# Designing a minibinder against an ABM domain-containing protein

The target is an ABM domain-containing protein from Bacillota.

Target sequence: MIKIVAKNTIKIEEKETYIKLAKELIEKSRQEAGCISYSLFEDLNDESVLTFIEEWQDQKAIDLHNNSDHFKLLFPLLVNLSVGSFEVNLYKEV

Starting binder: MSEEEIREFLNRIVERVRSRPDIREPVEVQFMRAGNNFLIAIKTRKGVYFVTVIQDYDDPNHYTGTLTLPDGRQYDVDVDAERGEVIIRR

Here is the predicted structure of the unmutated complex.
């Protein structure tokens, strides 16, 4: 199992649009066989910070996700609504 | 790959994409490595050009994947990291 934590700072005026697109990405990603969980969270101290927290079976599942039609179409739209760099970290359980 | 090799790899992909007549300076480039994948976002005023490539199983110098345009059109991407060749085709 691999956990992904993807922290995004969004343009606050685009937050509603961001969440709408993110929900479509989440719904389609949860349908992938290798997806254990996929959710979006708001930082309790900064409403402009939205973080995806994901769990995948293995690296192969992540490779399939990153090359899926829904990821390739939706992720760039989310990046366009964000400010600064996207921060993504991958973890394995110890 | 060394940090210098990664920078050169990314620069060649970005330059190939930026050779398009519809892209104007300046652009903002962000990337992430996820295992054998590179995800490259080229942010422009018209939207994001998004490149995803993965290292070929049987040839560590080859990467294959997709360029996604801001309007959603997709092109195949083939990269020879050793020769520095980037091919984008339908």
């Amino acid at each position: 199992m691999i956990k992904i934590v993807a922290k995004n700072t969004i343009k606050i005026e685009e937050k509603e649009t961001y969440i709408k697109l993110a929900k479509e990405l989440i719904e389609k990603s949860r349908q992938e066989a290798g997806c254990i969980s996929y959710s979006l969270f708001e930082d309790l101290n900064d409403e402009s910070v939205l973080t995806f927290i994901e769990e995948w079976q293995d690296q192969k599942a992540i490779d399939l996700h990153n090359n899926s039609d829904h990821f390739k179409l939706l992720f760039p739209l989310l990046v366009n609504l964000s400010v600064g760099s996207f921060e993504v970290n991958l973890y394995k359980e110890v | 790959m060394s940090e210098e090799e990664i920078r050169e790899f990314l620069n060649r992909i970005v330059e190939r994409v930026r050779s398009r007549p519809d892209i104007r300076e300046p652009v903002e480039v962000q990337f992430m490595r996820a295992g054998n994948n590179f995800l490259i976002a080229i942010k422009t005023r018209k939207g994001v050009y998004f490149v995803t490539v993965i290292q070929d199983y049987d040839d560590p110098n080859h990467y294959t994947g997709t360029l996604t345009l801001p309007d959603g059109r997709q092109y195949d991407v083939d990269v020879d990291a050793e020769r520095g060749e980037v091919i984008i085709r339908r």

All structures and effects on binding here are computed by a model, and none is measured.

## 1. Position 54

Binder I54 rests against target D63. What does I to Q at position 54 do?

Prediction: The design scores below the starting binder, which remains the reference until a design beats it. Q54 meets target N67 instead, perhaps a poor trade for isoleucine's nonpolar packing.

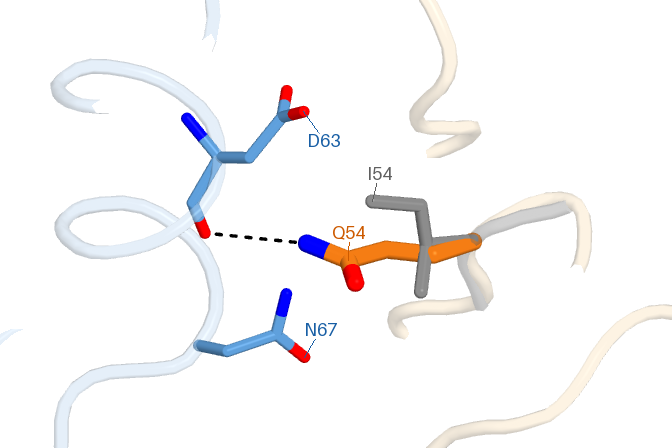
I to Q at position 54, with the old side chain gray, the new one orange, and target D63 and N67 blue. Only one of the repeated predictions is pictured each time, with dashes for its possible hydrogen bonds; the text counts only contacts that most of the models share.

## 2. Position 54

How does I to Y at position 54 fare beside target D63?

Prediction: Computed binding goes down sharply, and the binder cannot be placed reliably. The ring may be too large for this site.

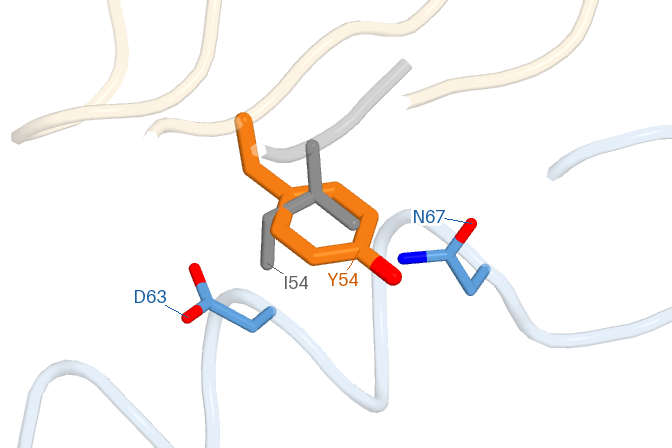
I to Y at position 54, with target D63 and N67.

## 3. Position 34

The backbone of binder A34, in the first strand, hydrogen-bonds to target Q59. What follows from A to W at position 34?

Prediction: This is a poorer predicted binder. W34 reaches target F71, F75 and V88, but in a different pose, suggesting that the original arrangement cannot house tryptophan.

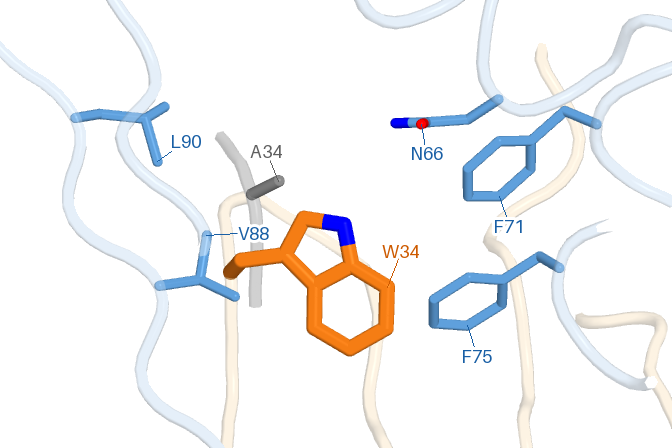
A to W at position 34, with target N66, F71, F75, V88 and L90.

## 4. Position 52

Binder T52 grazes target N66, N67 and K72. What does T to E at position 52 do?

Prediction: The modelled interface deteriorates badly, leaving no dependable pose. Despite the nearby lysine, a longer, charged side chain may be costly to bury.

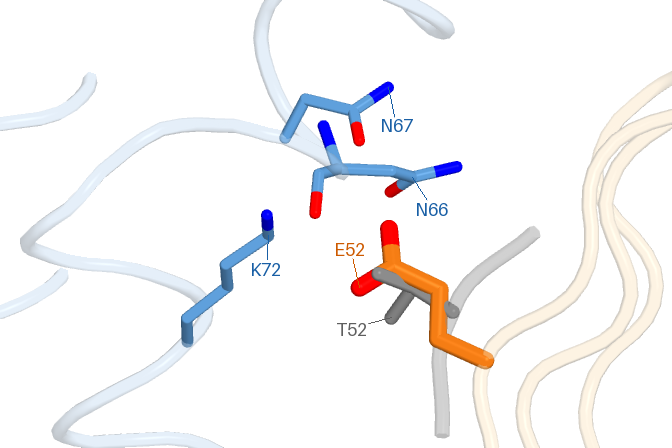
T to E at position 52, with target N66, N67 and K72.

## 5. Position 34

Binder A34 offers target Q59 a backbone hydrogen bond. How does A to V at position 34 compare?

Prediction: Computed binding goes up greatly, and this design becomes the reference. V34 lies against target L90, binder M32 gains target F86, and binder N37 hydrogen-bonds to target N66, though some other contacts lapse. Valine probably fills a hydrophobic space too small for tryptophan.

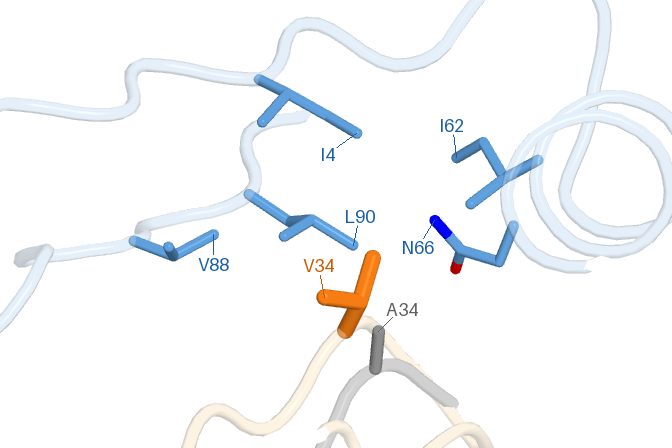
A to V at position 34, with target I4, I62, N66, V88 and L90.

## 6. Positions 35 and 50

Binder loop residue G35 skims target Q59 and L90, while binder F50 nestles among target F71, K72, F75 and P76. What about G to L at position 35 with F to D at position 50?

Prediction: The pair scores far below the reference and yields no trustworthy pose. Putting a charge against a largely hydrophobic patch is a likely cause, but losing glycine's flexibility could also matter.

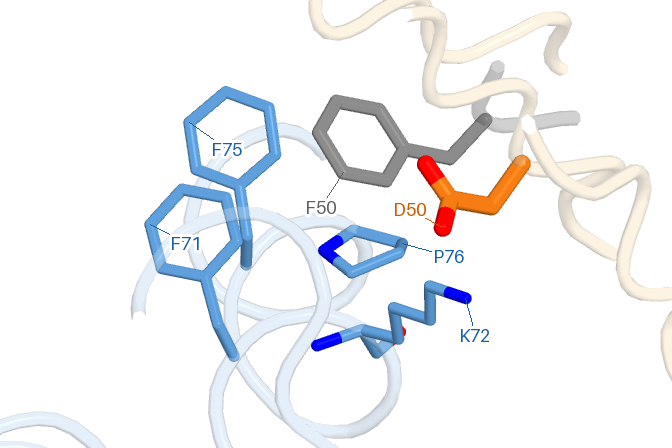
F to D at position 50, with target F71, K72, F75 and P76.

## 7. Position 43

Binder K43 leans on target V79 and hydrogen-bonds to the backbone of target V79 and S82. What does K to W at position 43 do?

Prediction: The mutation is predicted to impair binding severely. W43 contacts target V79, S82 and G84 in a shifted pose, without those hydrogen bonds. Bulk apparently cannot replace lysine's amino group, which suits backbone carbonyls.

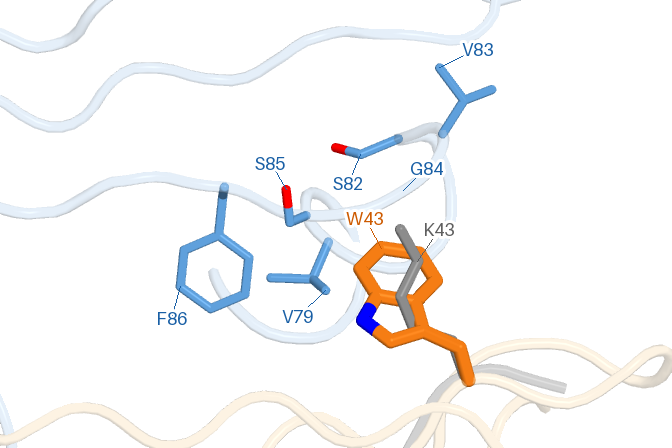
K to W at position 43, with the old binder overlaid on the new pose beside target V79, S82 and G84.

## 8. Position 74

Binder Q74 brushes target D69, K72 and L73. How does Q to M at position 74 fare?

Prediction: Computed binding is about unchanged, so the mutation is not kept. M74 sits more snugly against target K72 and L73, but this contact seems to add little.

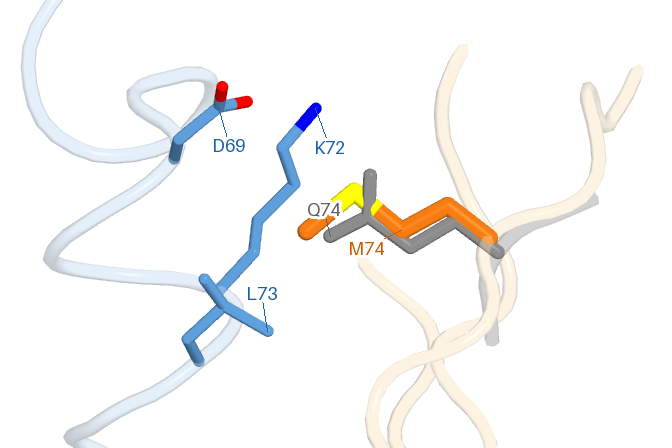
Q to M at position 74, with target D69, K72 and L73.

## 9. Position 41

Binder A41 only just reaches target V79. What follows from A to V at position 41?

Prediction: The design scores below the reference. V41 presses against target V79, while binder M32 loses target F86 and binder N37 loses its hydrogen bond to target D63. The added volume may nudge the sheet out of its fit.

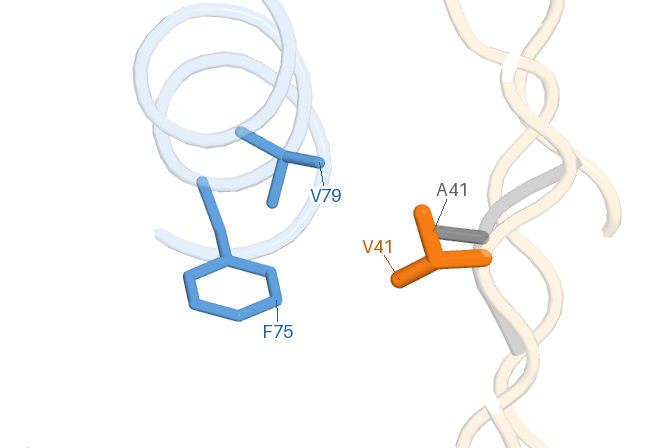
A to V at position 41, with target F75 and V79.

## 10. Position 43

Binder K43 hydrogen-bonds to the target backbone at V79 and S82. What about K to V at position 43?

Prediction: Computed binding goes down. V43 merely grazes target V79 and N80. Both a small and a large replacement now fare worse, pointing to lysine's hydrogen bonds as its likely contribution.

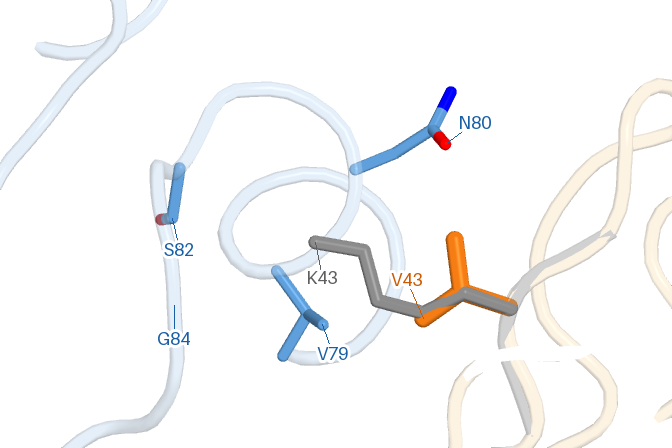
K to V at position 43, with target V79, N80, S82 and G84.

## 11. Position 33

Binder R33 has only marginal contact with target V88. What does R to Y at position 33 do?

Prediction: The design scores about level with the reference, which stays. Y33 scarcely reaches target L90, so neither side chain seems to contribute much.

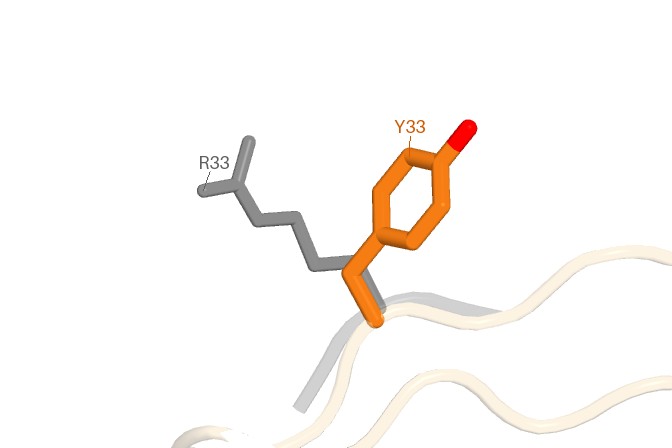
R to Y at position 33, with no target residue near enough to draw.

## 12. Position 48

Binder V48 sits against target helix residues P76 and N80. How does V to A at position 48 compare?

Prediction: This is a far poorer predicted binder. A48 keeps just a trace of contact with target N80, and binder K43 loses both hydrogen bonds to the target backbone. Valine may both cover the helix and hold the lysine in place.

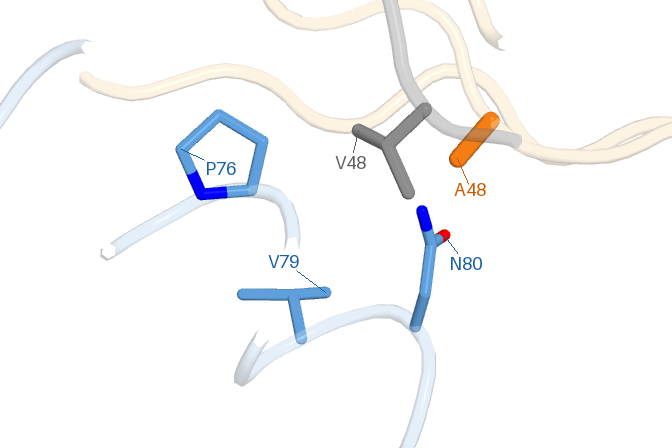
V to A at position 48, with target P76, V79 and N80.

## 13. Positions 30 and 47

Binder Q30 hydrogen-bonds to the backbone of target G84 and contacts target S85; binder G47 skims target N80. What follows from Q to Y at position 30 with G to H at position 47?

Prediction: The modelled interface deteriorates. Y30 lies along target G84 and S85 without the hydrogen bond, H47 hardly engages, and binder K43 sits near the like charge of target K11. The lost bond may matter, but neither mutation is tested alone.

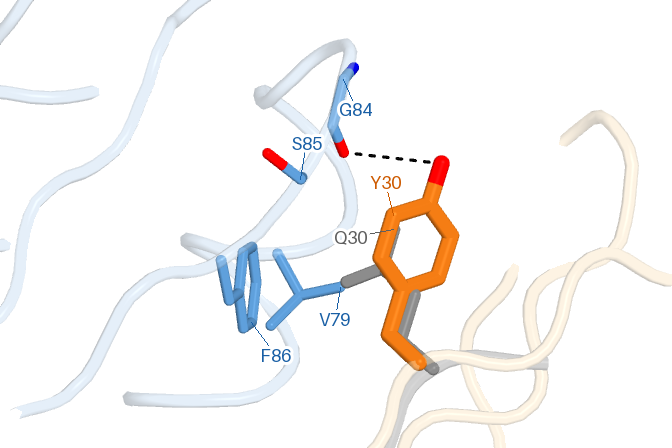
Q to Y at position 30, with target V79, G84, S85 and F86.

## 14. Positions 9 and 52

Binder helix residue F9 has no lasting target contact, and binder T52 brushes target N66, F71 and K72. What about F to M at position 9 with T to V at position 52?

Prediction: The pair is predicted to improve binding, and both mutations join V34 in the reference. V52 settles against target N66, while M9 stays off the interface. Swapping a hydroxyl for a methyl may ease burial where glutamate fares badly, though M9 could contribute indirectly.

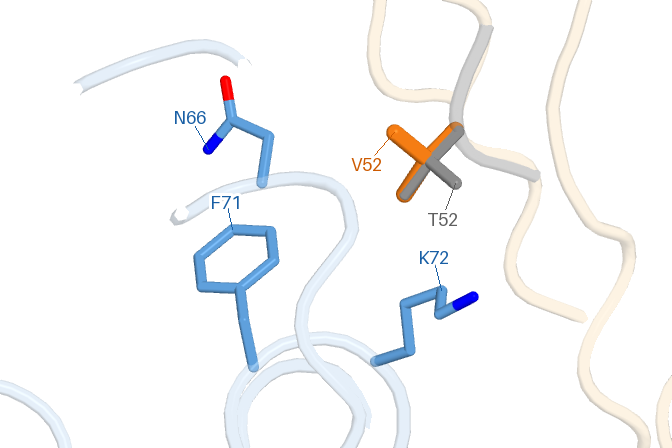
T to V at position 52, with target N66, F71 and K72.

## 15. Position 13

Binder I13, also in the helix, makes no consistent target contact. What does I to V at position 13 do?

Prediction: Computed binding holds roughly steady, and the reference stands. Binder V34 loses its contact with target L90, but V13 itself remains off the interface, which may explain the tolerance.

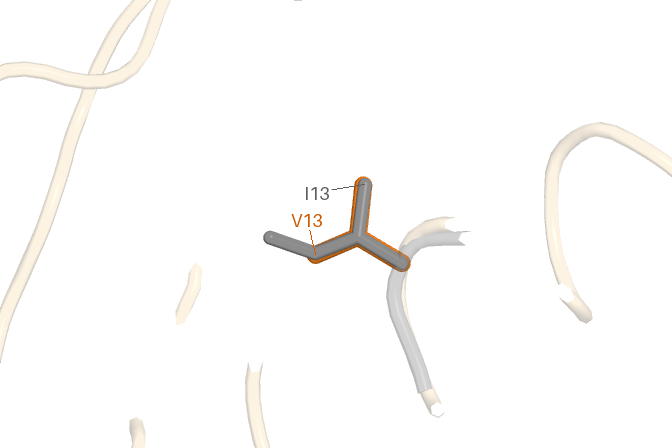
I to V at position 13, with no target residue in drawing range.

## 16. Positions 33 and 74

Binder R33 grazes target V88, and binder Q74 skims target D69, K72 and L73. How does R to Q at position 33 with Q to M at position 74 fare?

Prediction: This is a comparable predicted binder, and neither mutation is kept. Q33 still hardly meets target V88, and M74 again rests on target K72 and L73. Both positions appear peripheral.

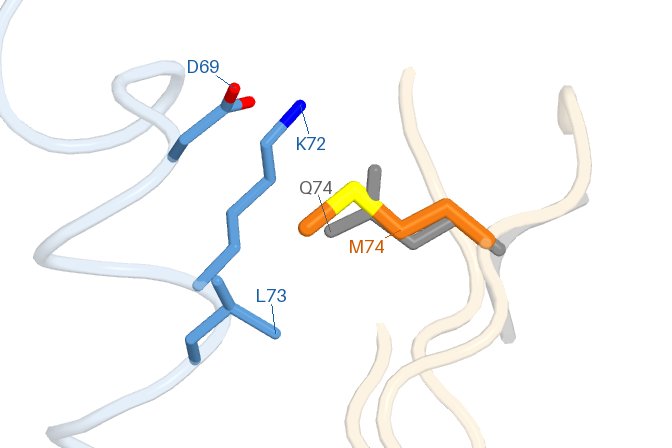
Q to M at position 74, with target D69, K72 and L73.

## 17. Position 31

Binder F31 lies between two interface residues but has no persistent target contact. What follows from F to M at position 31?

Prediction: The design scores about the same and is set aside. M31 makes no regular contact either, probably because strand side chains alternate and this one faces away.

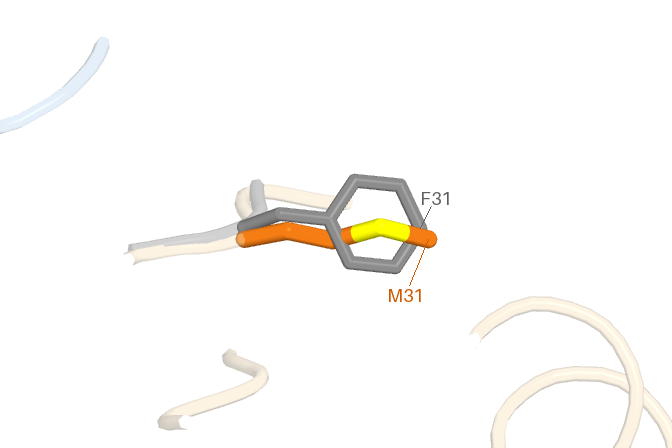
F to M at position 31, with no target residue close enough to show.

## What the target wants

The best design is design 14, a far better predicted binder than the start. It carries F to M at position 9, A to V at position 34 and T to V at position 52.

Final binder: MSEEEIREMLNRIVERVRSRPDIREPVEVQFMRVGNNFLIAIKTRKGVYFVVVIQDYDDPNHYTGTLTLPDGRQYDVDVDAERGEVIIRR

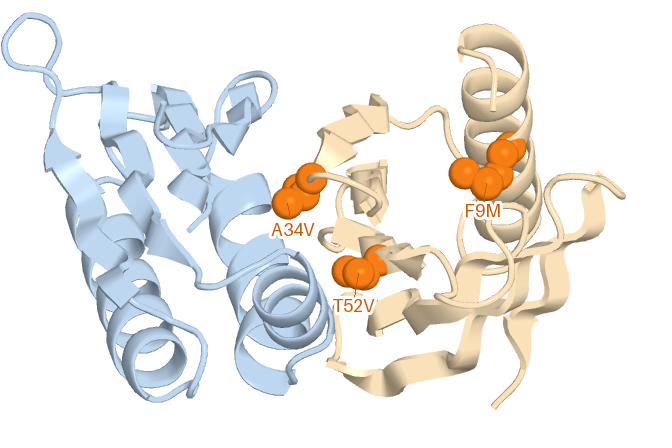
The final complex, with the target pale blue, the binder pale orange and the mutated side chains as orange spheres.

The predictions favor a binder sheet with closely fitted hydrophobic side chains. Valine at position 34, beside target L90, gives the clearest gain. Binder V48 and F50 cover the target helix from F71 to N80, and binder V52 and I54 meet target D63, N66 and N67. The evidence for F50 and V52 comes from paired mutations.

They also favor hydrogen-bond donors facing the target backbone: binder K43 for target V79 and S82, and probably binder Q30 for target G84. Binder M32 and L39 add hydrophobic contacts, and binder N37 and T66 add hydrogen bonds, although none of these four is varied.

The predictions argue against large rings at binder positions 34, 43 and 54, extra bulk at 41, a smaller side chain at 48, glutamine at 54, and negative charge at 52 and probably 50. The mutations tried at 13, 31, 33 and 74 make little computed difference.